# Designing a minibinder against a Bdellovibrio RNA-binding protein

This site asks a binder to cover nonpolar patches while satisfying the charged groups around them. The target, an RNA-binding protein from an unclassified Bdellovibrio, presents valines, isoleucines and aromatic rings among arginines and glutamates, spread over helices, strands and loops.

Target sequence: MSEVKPHIVRRTKTIDEVPKSFQGNLPKEQVVEDLKNRIEGLLKMIVEDSNDVGISVVQGERTTVFAVSCQRHNIARILGRKGKTIDAIRTLVTSVTGRYGFRAVVEVPYFEEVKISE

Starting design, a helical minibinder of 92 residues: MVEEELEELLEDFGEYFAEVIDELMEKAEEDDEVSDELEEIIGFQIYFYGQFLEQVEKFVSEGDVEDALEYAEIFIKRAKITLEKIYDIYVN

This is the structural model for those sequences.
């Protein structure tokens, strides 16, 4: 298998161009919790066993990650055809977090065991 | 610096990822009983890896290299745990 070596192109001119003038009336932590619960609810409606879907939040100093956990057989339903379902969720997340002045990433699962028994 | 640290992190993980995927593909080709489910797992892992690289590139293109590094560290830590479990189940 051929090696793939990533190449990072530096960009130095955009450091201060991110607008920070957008303001919500809610603390970031509340927005994150609300968004987590709403995404989780939508995903539970998509999959066949809602108990096998969860969202954890990985909160870094700069980056918020909504990490979806589910059993492997639910991954395709969460992604949707050609990833269109999860892309729609990412778009909604970006719209919401942009209004509150922060960034979040939606990470569809690396496989996480949530009761693998039949 | 931060850019160099990010490049090293991505290169190290990319080599690890490729090695794991190659071994899973070999197992899928030699063991017909697990071939279909391994191919599905491999496809998901490659897709998630591609999504990860796209997000890192987006951060970098917007001048947010520190965000890119932090996100990469978060993703890689979790990805290694998952890949080790997959490897233990199907290769070991």

Every structure and outcome here comes from computation, and none has been measured in a laboratory.

At the start, binder helix 2 lays Phe44, Tyr47 and Phe48 against target Leu79, while helix 3 crosses the target's strands and neighbouring loops. Acidic binder residues pair with target Arg62, Arg72 and Arg103. Each variant is built on, and compared with, the working design, meaning the best so far.

## Tyr47→Gln + Phe75→Met

With these mutations included, the binder is predicted to underperform the working design. Binder Tyr47 rests on target Leu79, which glutamine only grazes, and Met75 keeps the phenylalanine's contact with target Glu107 but not with Tyr110. The binder also shifts, losing its Gln51 hydrogen bond to target Arg90. Removing either ring could be responsible.

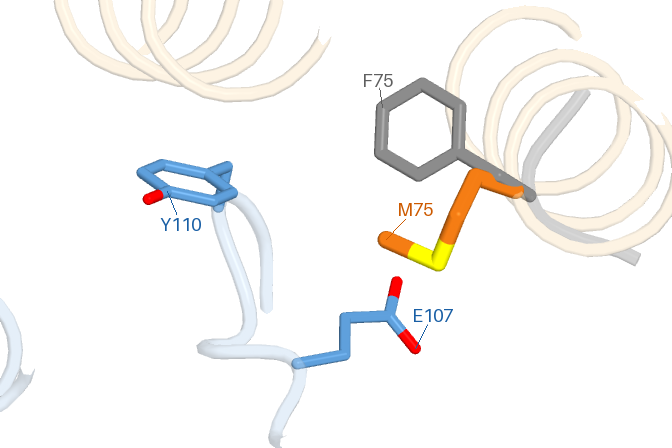
Binder Phe75→Met, with the old side chain in gray, the new one in orange, and target Glu107 and Tyr110 in blue. Each close-up shows one of several predicted models, with close polar atoms joined by dashes; the text follows the consensus of the predictions, so the two can differ.

## Phe44→Met + Tyr90→Phe

Introducing this pair lowers the binder's predicted affinity. Binder Phe44 covers target Ile75 and Leu79, whereas methionine lies against Ile75 and Arg72. Binder position 90 has no stable contact with either side chain, so position 44 is the likelier cause, though it is not isolated.

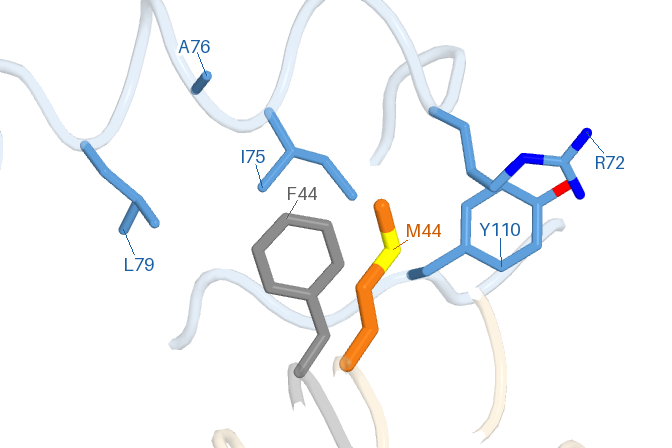
Binder Phe44→Met beside target Arg72, Ile75 and Leu79.

## Phe44→Lys + Glu62→Gln

Carrying these mutations, the binder is severely impaired in modelled binding. It cannot be placed reliably, so only the old contacts offer clues. Lysine puts a charge where phenylalanine meets the nonpolar target residues Ile75 and Leu79, and glutamine removes the charge that pairs with target Arg103. Both plausibly hurt.

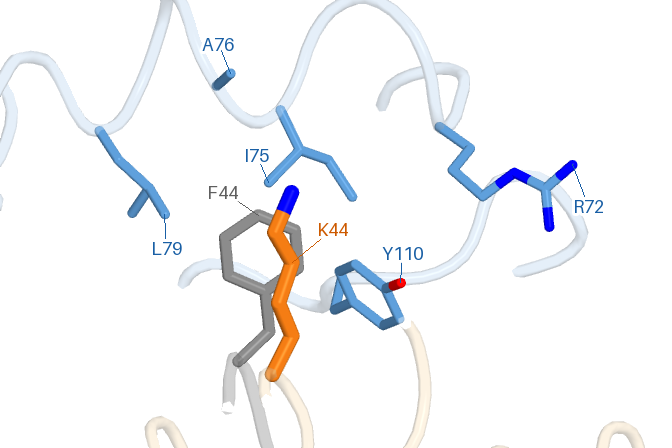
Binder Phe44→Lys with target Ile75, Ala76 and Leu79.

## Phe48→Asn

With this mutation in place, the binder is expected to track the working design closely. Phenylalanine touches target Leu79, Val108, Pro109 and Tyr110. Asparagine stays against Val108 and Tyr110 and hydrogen-bonds to the Pro109 backbone, which may offset the lost nonpolar surface. The working design keeps Phe48.

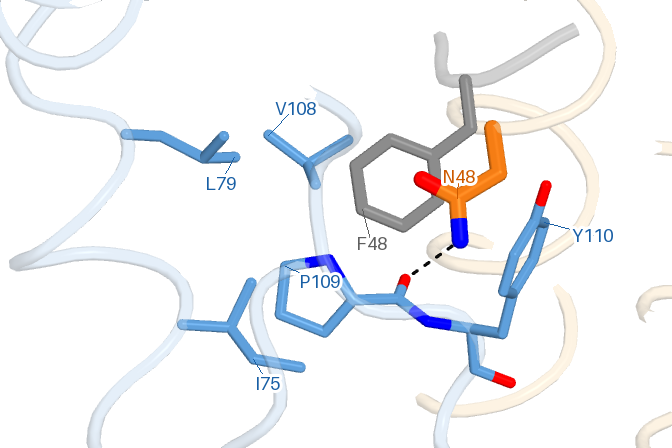
Binder Phe48→Asn among target Leu79, Val108, Pro109 and Tyr110.

## Glu7→Trp + Tyr71→Arg

Introducing these mutations reduces computed affinity. Binder Tyr71 lies on target Val65 and Val105; arginine gives up Val65 and forms a salt bridge with target Glu107. Binder position 7 makes no lasting contact before or after. The likely reading is that the new ion pair does not repay the loss of a ring on the strand surface.

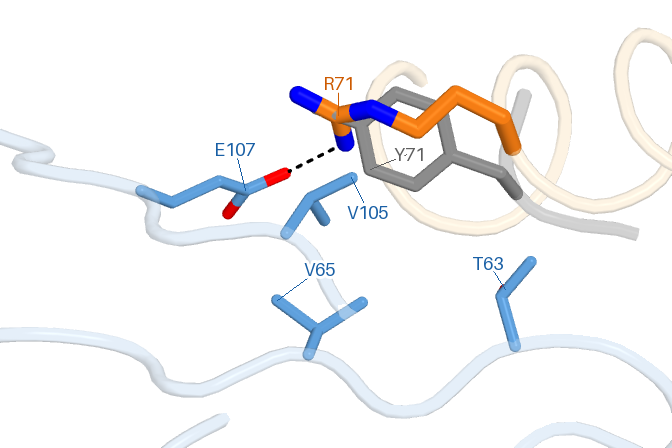
Binder Tyr71→Arg near target Val65, Val105 and Glu107.

## Asp22→Met + Glu62→Pro

Carrying this pair, the binder is predicted to bind far more weakly than the working design, and no dependable bound arrangement emerges. Binder Asp22 has no regular target partner, but Glu62 pairs with target Arg103. Proline removes that charge and may also distort the end of binder helix 2, although a contribution from Met22 cannot be excluded.

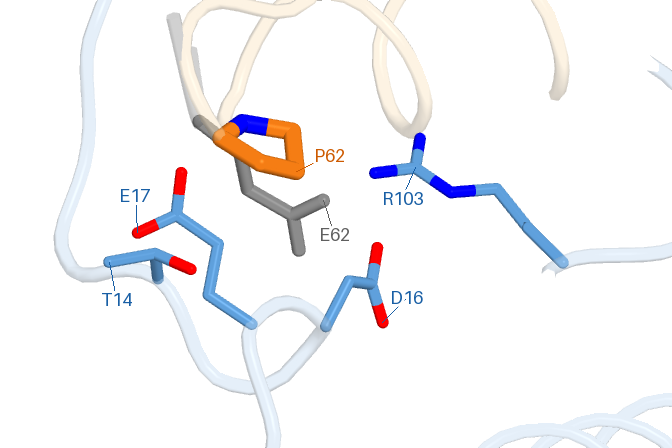
Binder Glu62→Pro with target Arg103, Thr14, Asp16 and Glu17.

## Ile41→Glu + Glu70→Asp

As long as both mutations are present, the binder is expected to fall short of the working design. Binder Glu41 replaces isoleucine's packing against target Arg72 with a salt bridge and hydrogen-bonds to target Tyr110. However, binder Glu40 loses its own bridge to that arginine, so one acid may simply displace another. Binder Asp70 retains the hydrogen bonds to target Glu61, Arg62 and Thr63 but no longer lies against Glu61.

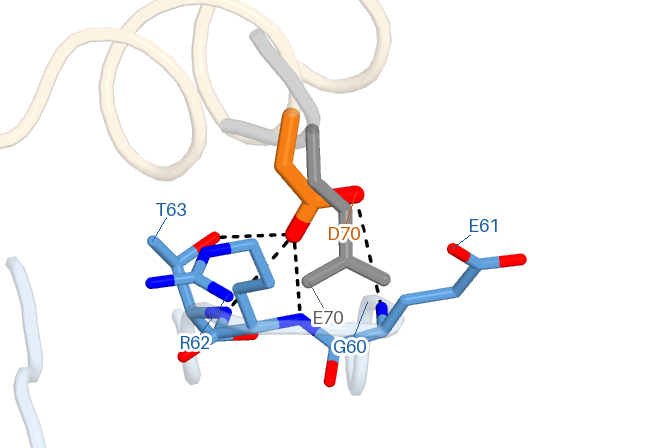
Binder Glu70→Asp at the target loop from Gly60 to Thr63.

## Glu40→Ser + Glu66→Gly

Introducing this pair weakens predicted binding. Binder Glu40 and Glu66 form salt bridges with target Arg72 and Arg62, respectively, and neither replacement holds a contact. Binder Glu37 takes up Arg72, apparently without making up the loss. Glycine may also destabilize the binder's helix 3.

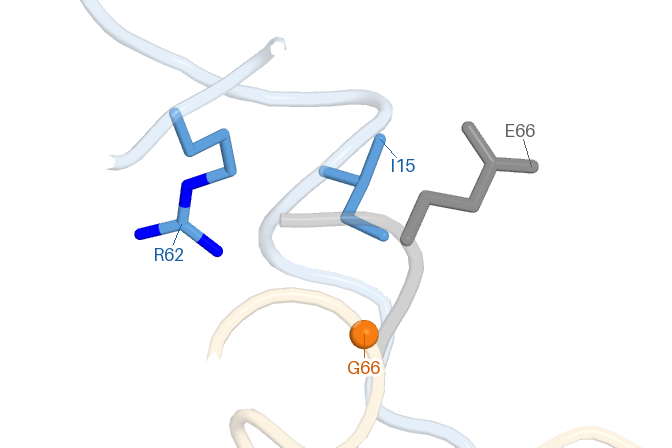
Binder Glu66→Gly near target Arg62 and Ile15.

## Phe59→Trp + Glu70→Asp

Carrying these mutations, the binder improves in modelled binding and becomes the working design. Tryptophan keeps the phenylalanine's contacts with target Arg103 and Val105 and extends to Thr63. Aspartate preserves the glutamate's hydrogen bonds to the target's Glu61–Thr63 loop. The larger ring is an appealing explanation, since binder Asp70 also appears in a losing variant, but neither mutation is tested alone.

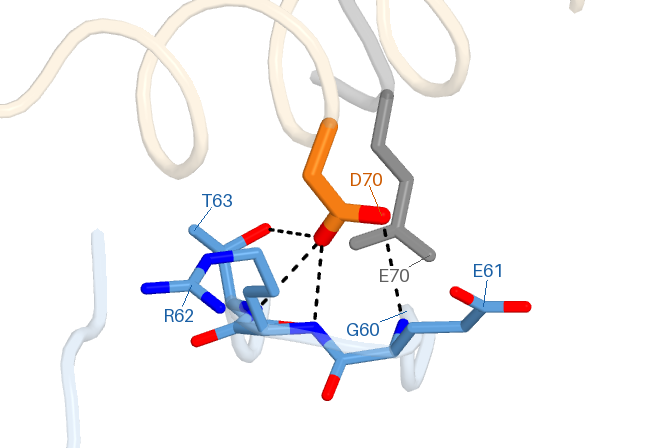
Binder Glu70→Asp with target Gly60, Glu61, Arg62 and Thr63.

## Glu37→Asp

With this mutation included, the binder is predicted to stay about level with the working design. Glutamate leans on target Arg72, while aspartate forms a salt bridge and a backbone hydrogen bond with it. These bring no evident gain, perhaps because water competes well for exposed polar groups. The mutation is not kept.

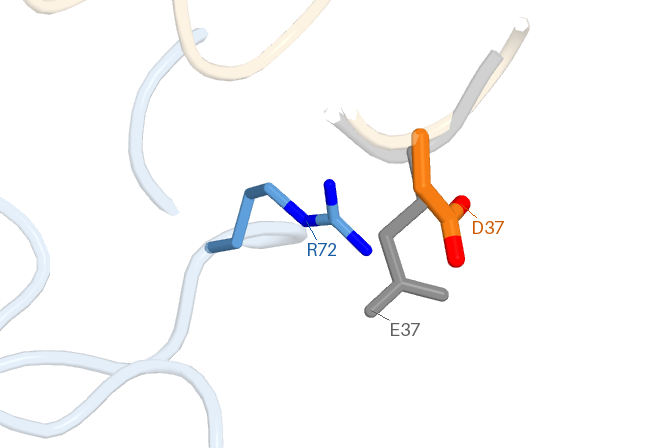
Binder Glu37→Asp beside target Arg72.

## Phe48→Lys + Thr82→Ala

Introducing this pair raises predicted affinity, and both mutations are carried forward. Lysine leaves target Leu79 but still lies along Val108, Pro109 and Tyr110, adding a hydrogen bond to the Val108 backbone. A hydrocarbon stem with a polar tip seems to suit this loop, consistent with the earlier tolerance of asparagine.

Binder Ala82 keeps target Tyr110 and releases Phe111. The binder shifts, bringing its Phe44 onto target Val108 and Phe111 and its Trp59 onto target Ala104. Either mutation could drive that rearrangement.

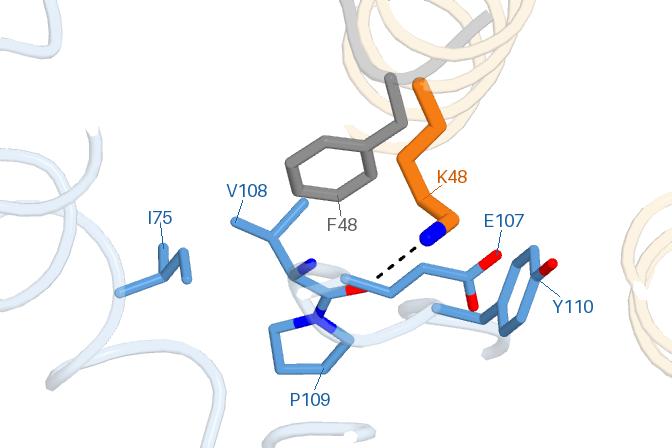
Binder Phe48→Lys alongside target Glu107, Val108, Pro109 and Tyr110.

## Tyr71→Leu

Carrying this mutation, the binder is impaired in computed binding. In the working design, the tyrosine spans target Val65, Val105 and Glu107 and hydrogen-bonds to the glutamate. Leucine reaches only Val105. Hydrophobicity alone therefore seems insufficient where tyrosine supplies both a broad ring and a hydroxyl, and the binder keeps Tyr71.

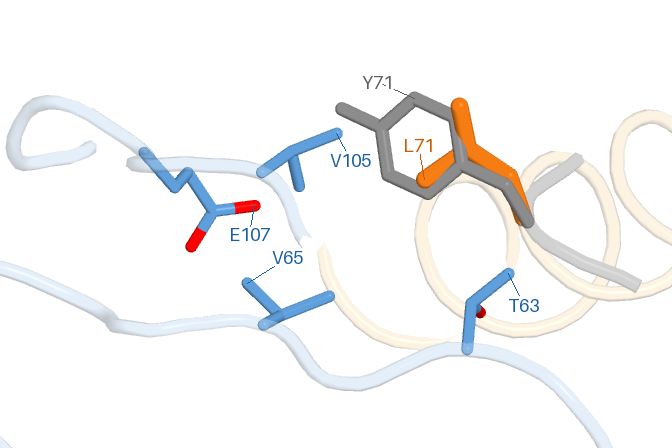
Binder Tyr71→Leu with target Thr63, Val65, Val105 and Glu107.

## Met25→Lys + Phe44→Leu

With both mutations present, the binder is predicted to outbind the working design, which it replaces. Leucine retains target Ile75 but gives up the ring's contacts with Val108 and Phe111. Binder Ile41 now meets target Arg72 and Phe111, and binder Lys48 gains a salt bridge to target Glu107, while helix 3 loses packing against target Glu112 and Glu113.

A smaller side chain may let its neighbours settle better. Binder position 25 has no consistent target contact, so the interface cannot explain any part it plays.

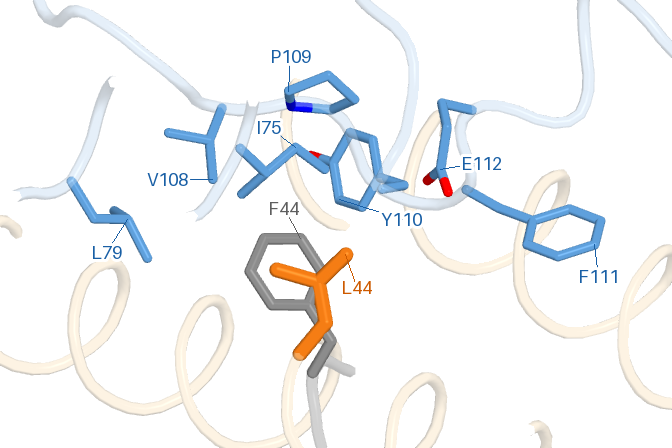
Binder Phe44→Leu among target Ile75, Val108 and Phe111.

## Glu37→Leu

Introducing this mutation increases modelled affinity, and it joins the working design. The glutamate by now only brushes target Arg72, whereas leucine sits against Arg72, Val114, Lys115 and Ile116. Binder Val34 also reaches target Ile116, binder Leu44 moves from target Ile75 to Phe111, and binder Ile41 loses its recent contacts. The gain probably comes from giving the target's C-terminal loop a nonpolar surface to rest on.

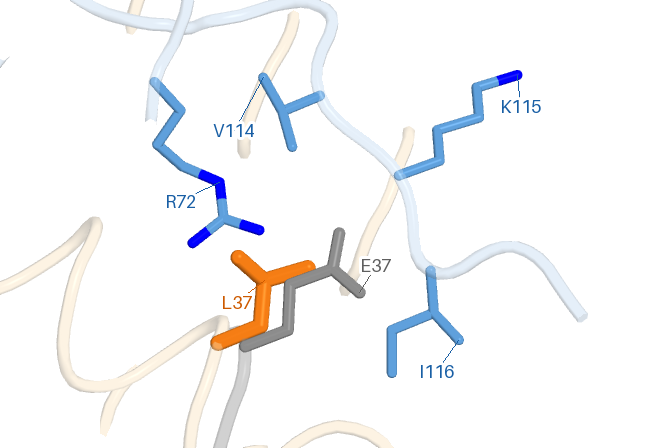
Binder Glu37→Leu with target Arg72, Val114, Lys115 and Ile116.

## Leu44→Gln

Carrying this mutation, the binder is greatly impaired in predicted binding, so leucine stays. Glutamine still touches target Phe111, and the local contact alone does not explain the drop. Further away, binder Leu37 loses target Val114 and Ile116, and binder Gln45 loses its hydrogen bond to the target's Tyr110 backbone. A polar group here may unsettle the whole C-terminal loop.

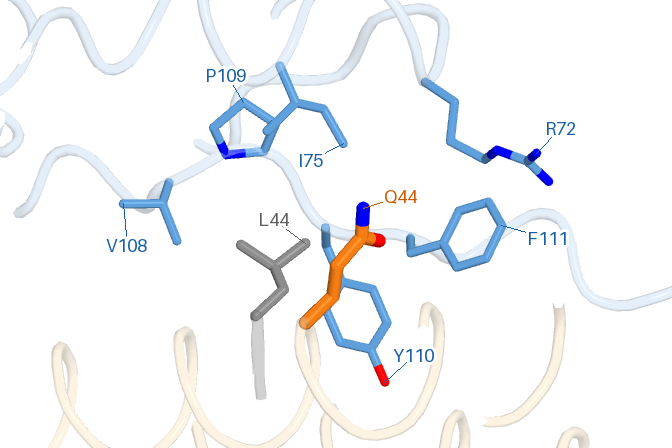
Binder Leu44→Gln near target Ile75, Tyr110 and Phe111.

## Leu37→Glu + Asp70→Glu

With these reversions included, the binder is expected to fall far below the working design, and neither is kept. Binder Glu37 scarcely reaches target Arg72 and loses Val114, Lys115 and Ile116. The binder shifts, and its Val34, Leu44 and Gln45 also lose contacts with that loop. Binder Glu70 makes the same contacts as aspartate, which points to position 37 as the likelier cause.

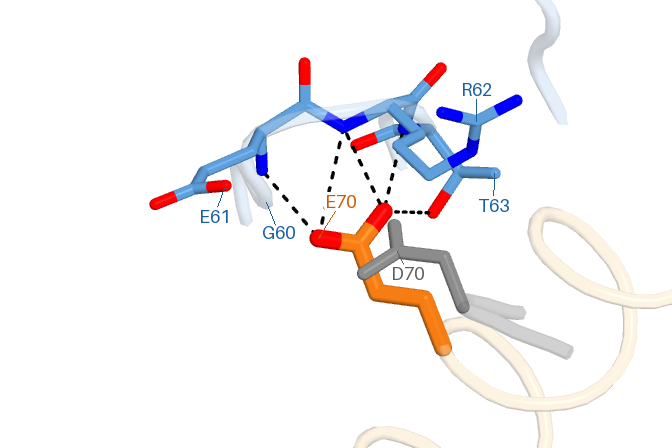
Binder Asp70→Glu beside target Gly60, Glu61, Arg62 and Thr63.

## Met25→Lys + Glu37→Leu + Phe44→Leu + Phe48→Lys + Phe59→Trp + Glu70→Asp + Thr82→Ala

The best design overall combines these mutations. It is predicted to bind far better than the start, with a confidently modelled interface.

Its sequence: MVEEELEELLEDFGEYFAEVIDELKEKAEEDDEVSDLLEEIIGLQIYKYGQFLEQVEKWVSEGDVEDALDYAEIFIKRAKIALEKIYDIYVN

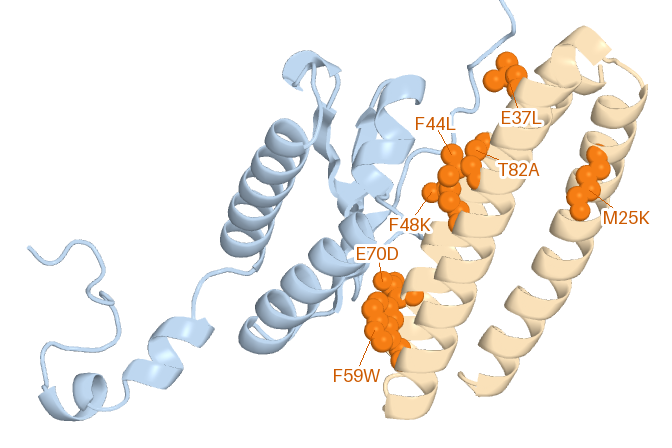
The whole final complex, with the target in pale blue, the binder in pale orange, and side chains that differ from the start as orange spheres.

## What this target wants from a binder

The predictions favor nonpolar support for the target's C-terminal loop, with leucine at binder position 37 against target Val114 and Ile116, and leucine at binder position 44 against target Phe111. Single mutations support both choices. Binder position 48 accepts a side chain that hydrogen-bonds to the loop's backbone, and lysine can also pair with target Glu107. Alanine suffices at binder position 82.

Over the target's strands, the predictions favor broad aromatic rings: tyrosine at binder position 71 and, less certainly, tryptophan at 59. Acids at binder positions 40, 62, 64, 66 and 67 complement target Arg72, Arg103 and Arg62, while binder Asp70 hydrogen-bonds to the target's Glu61–Thr63 loop.

The clearest things to avoid in the binder are a polar side chain at 44, a return to glutamate at 37 and loss of the ring at 71. Paired mutations also argue against removing the acids that face the target's arginines, or putting proline or glycine in their helical positions. An added salt bridge is not enough to expect tighter binding, especially when it costs existing packing.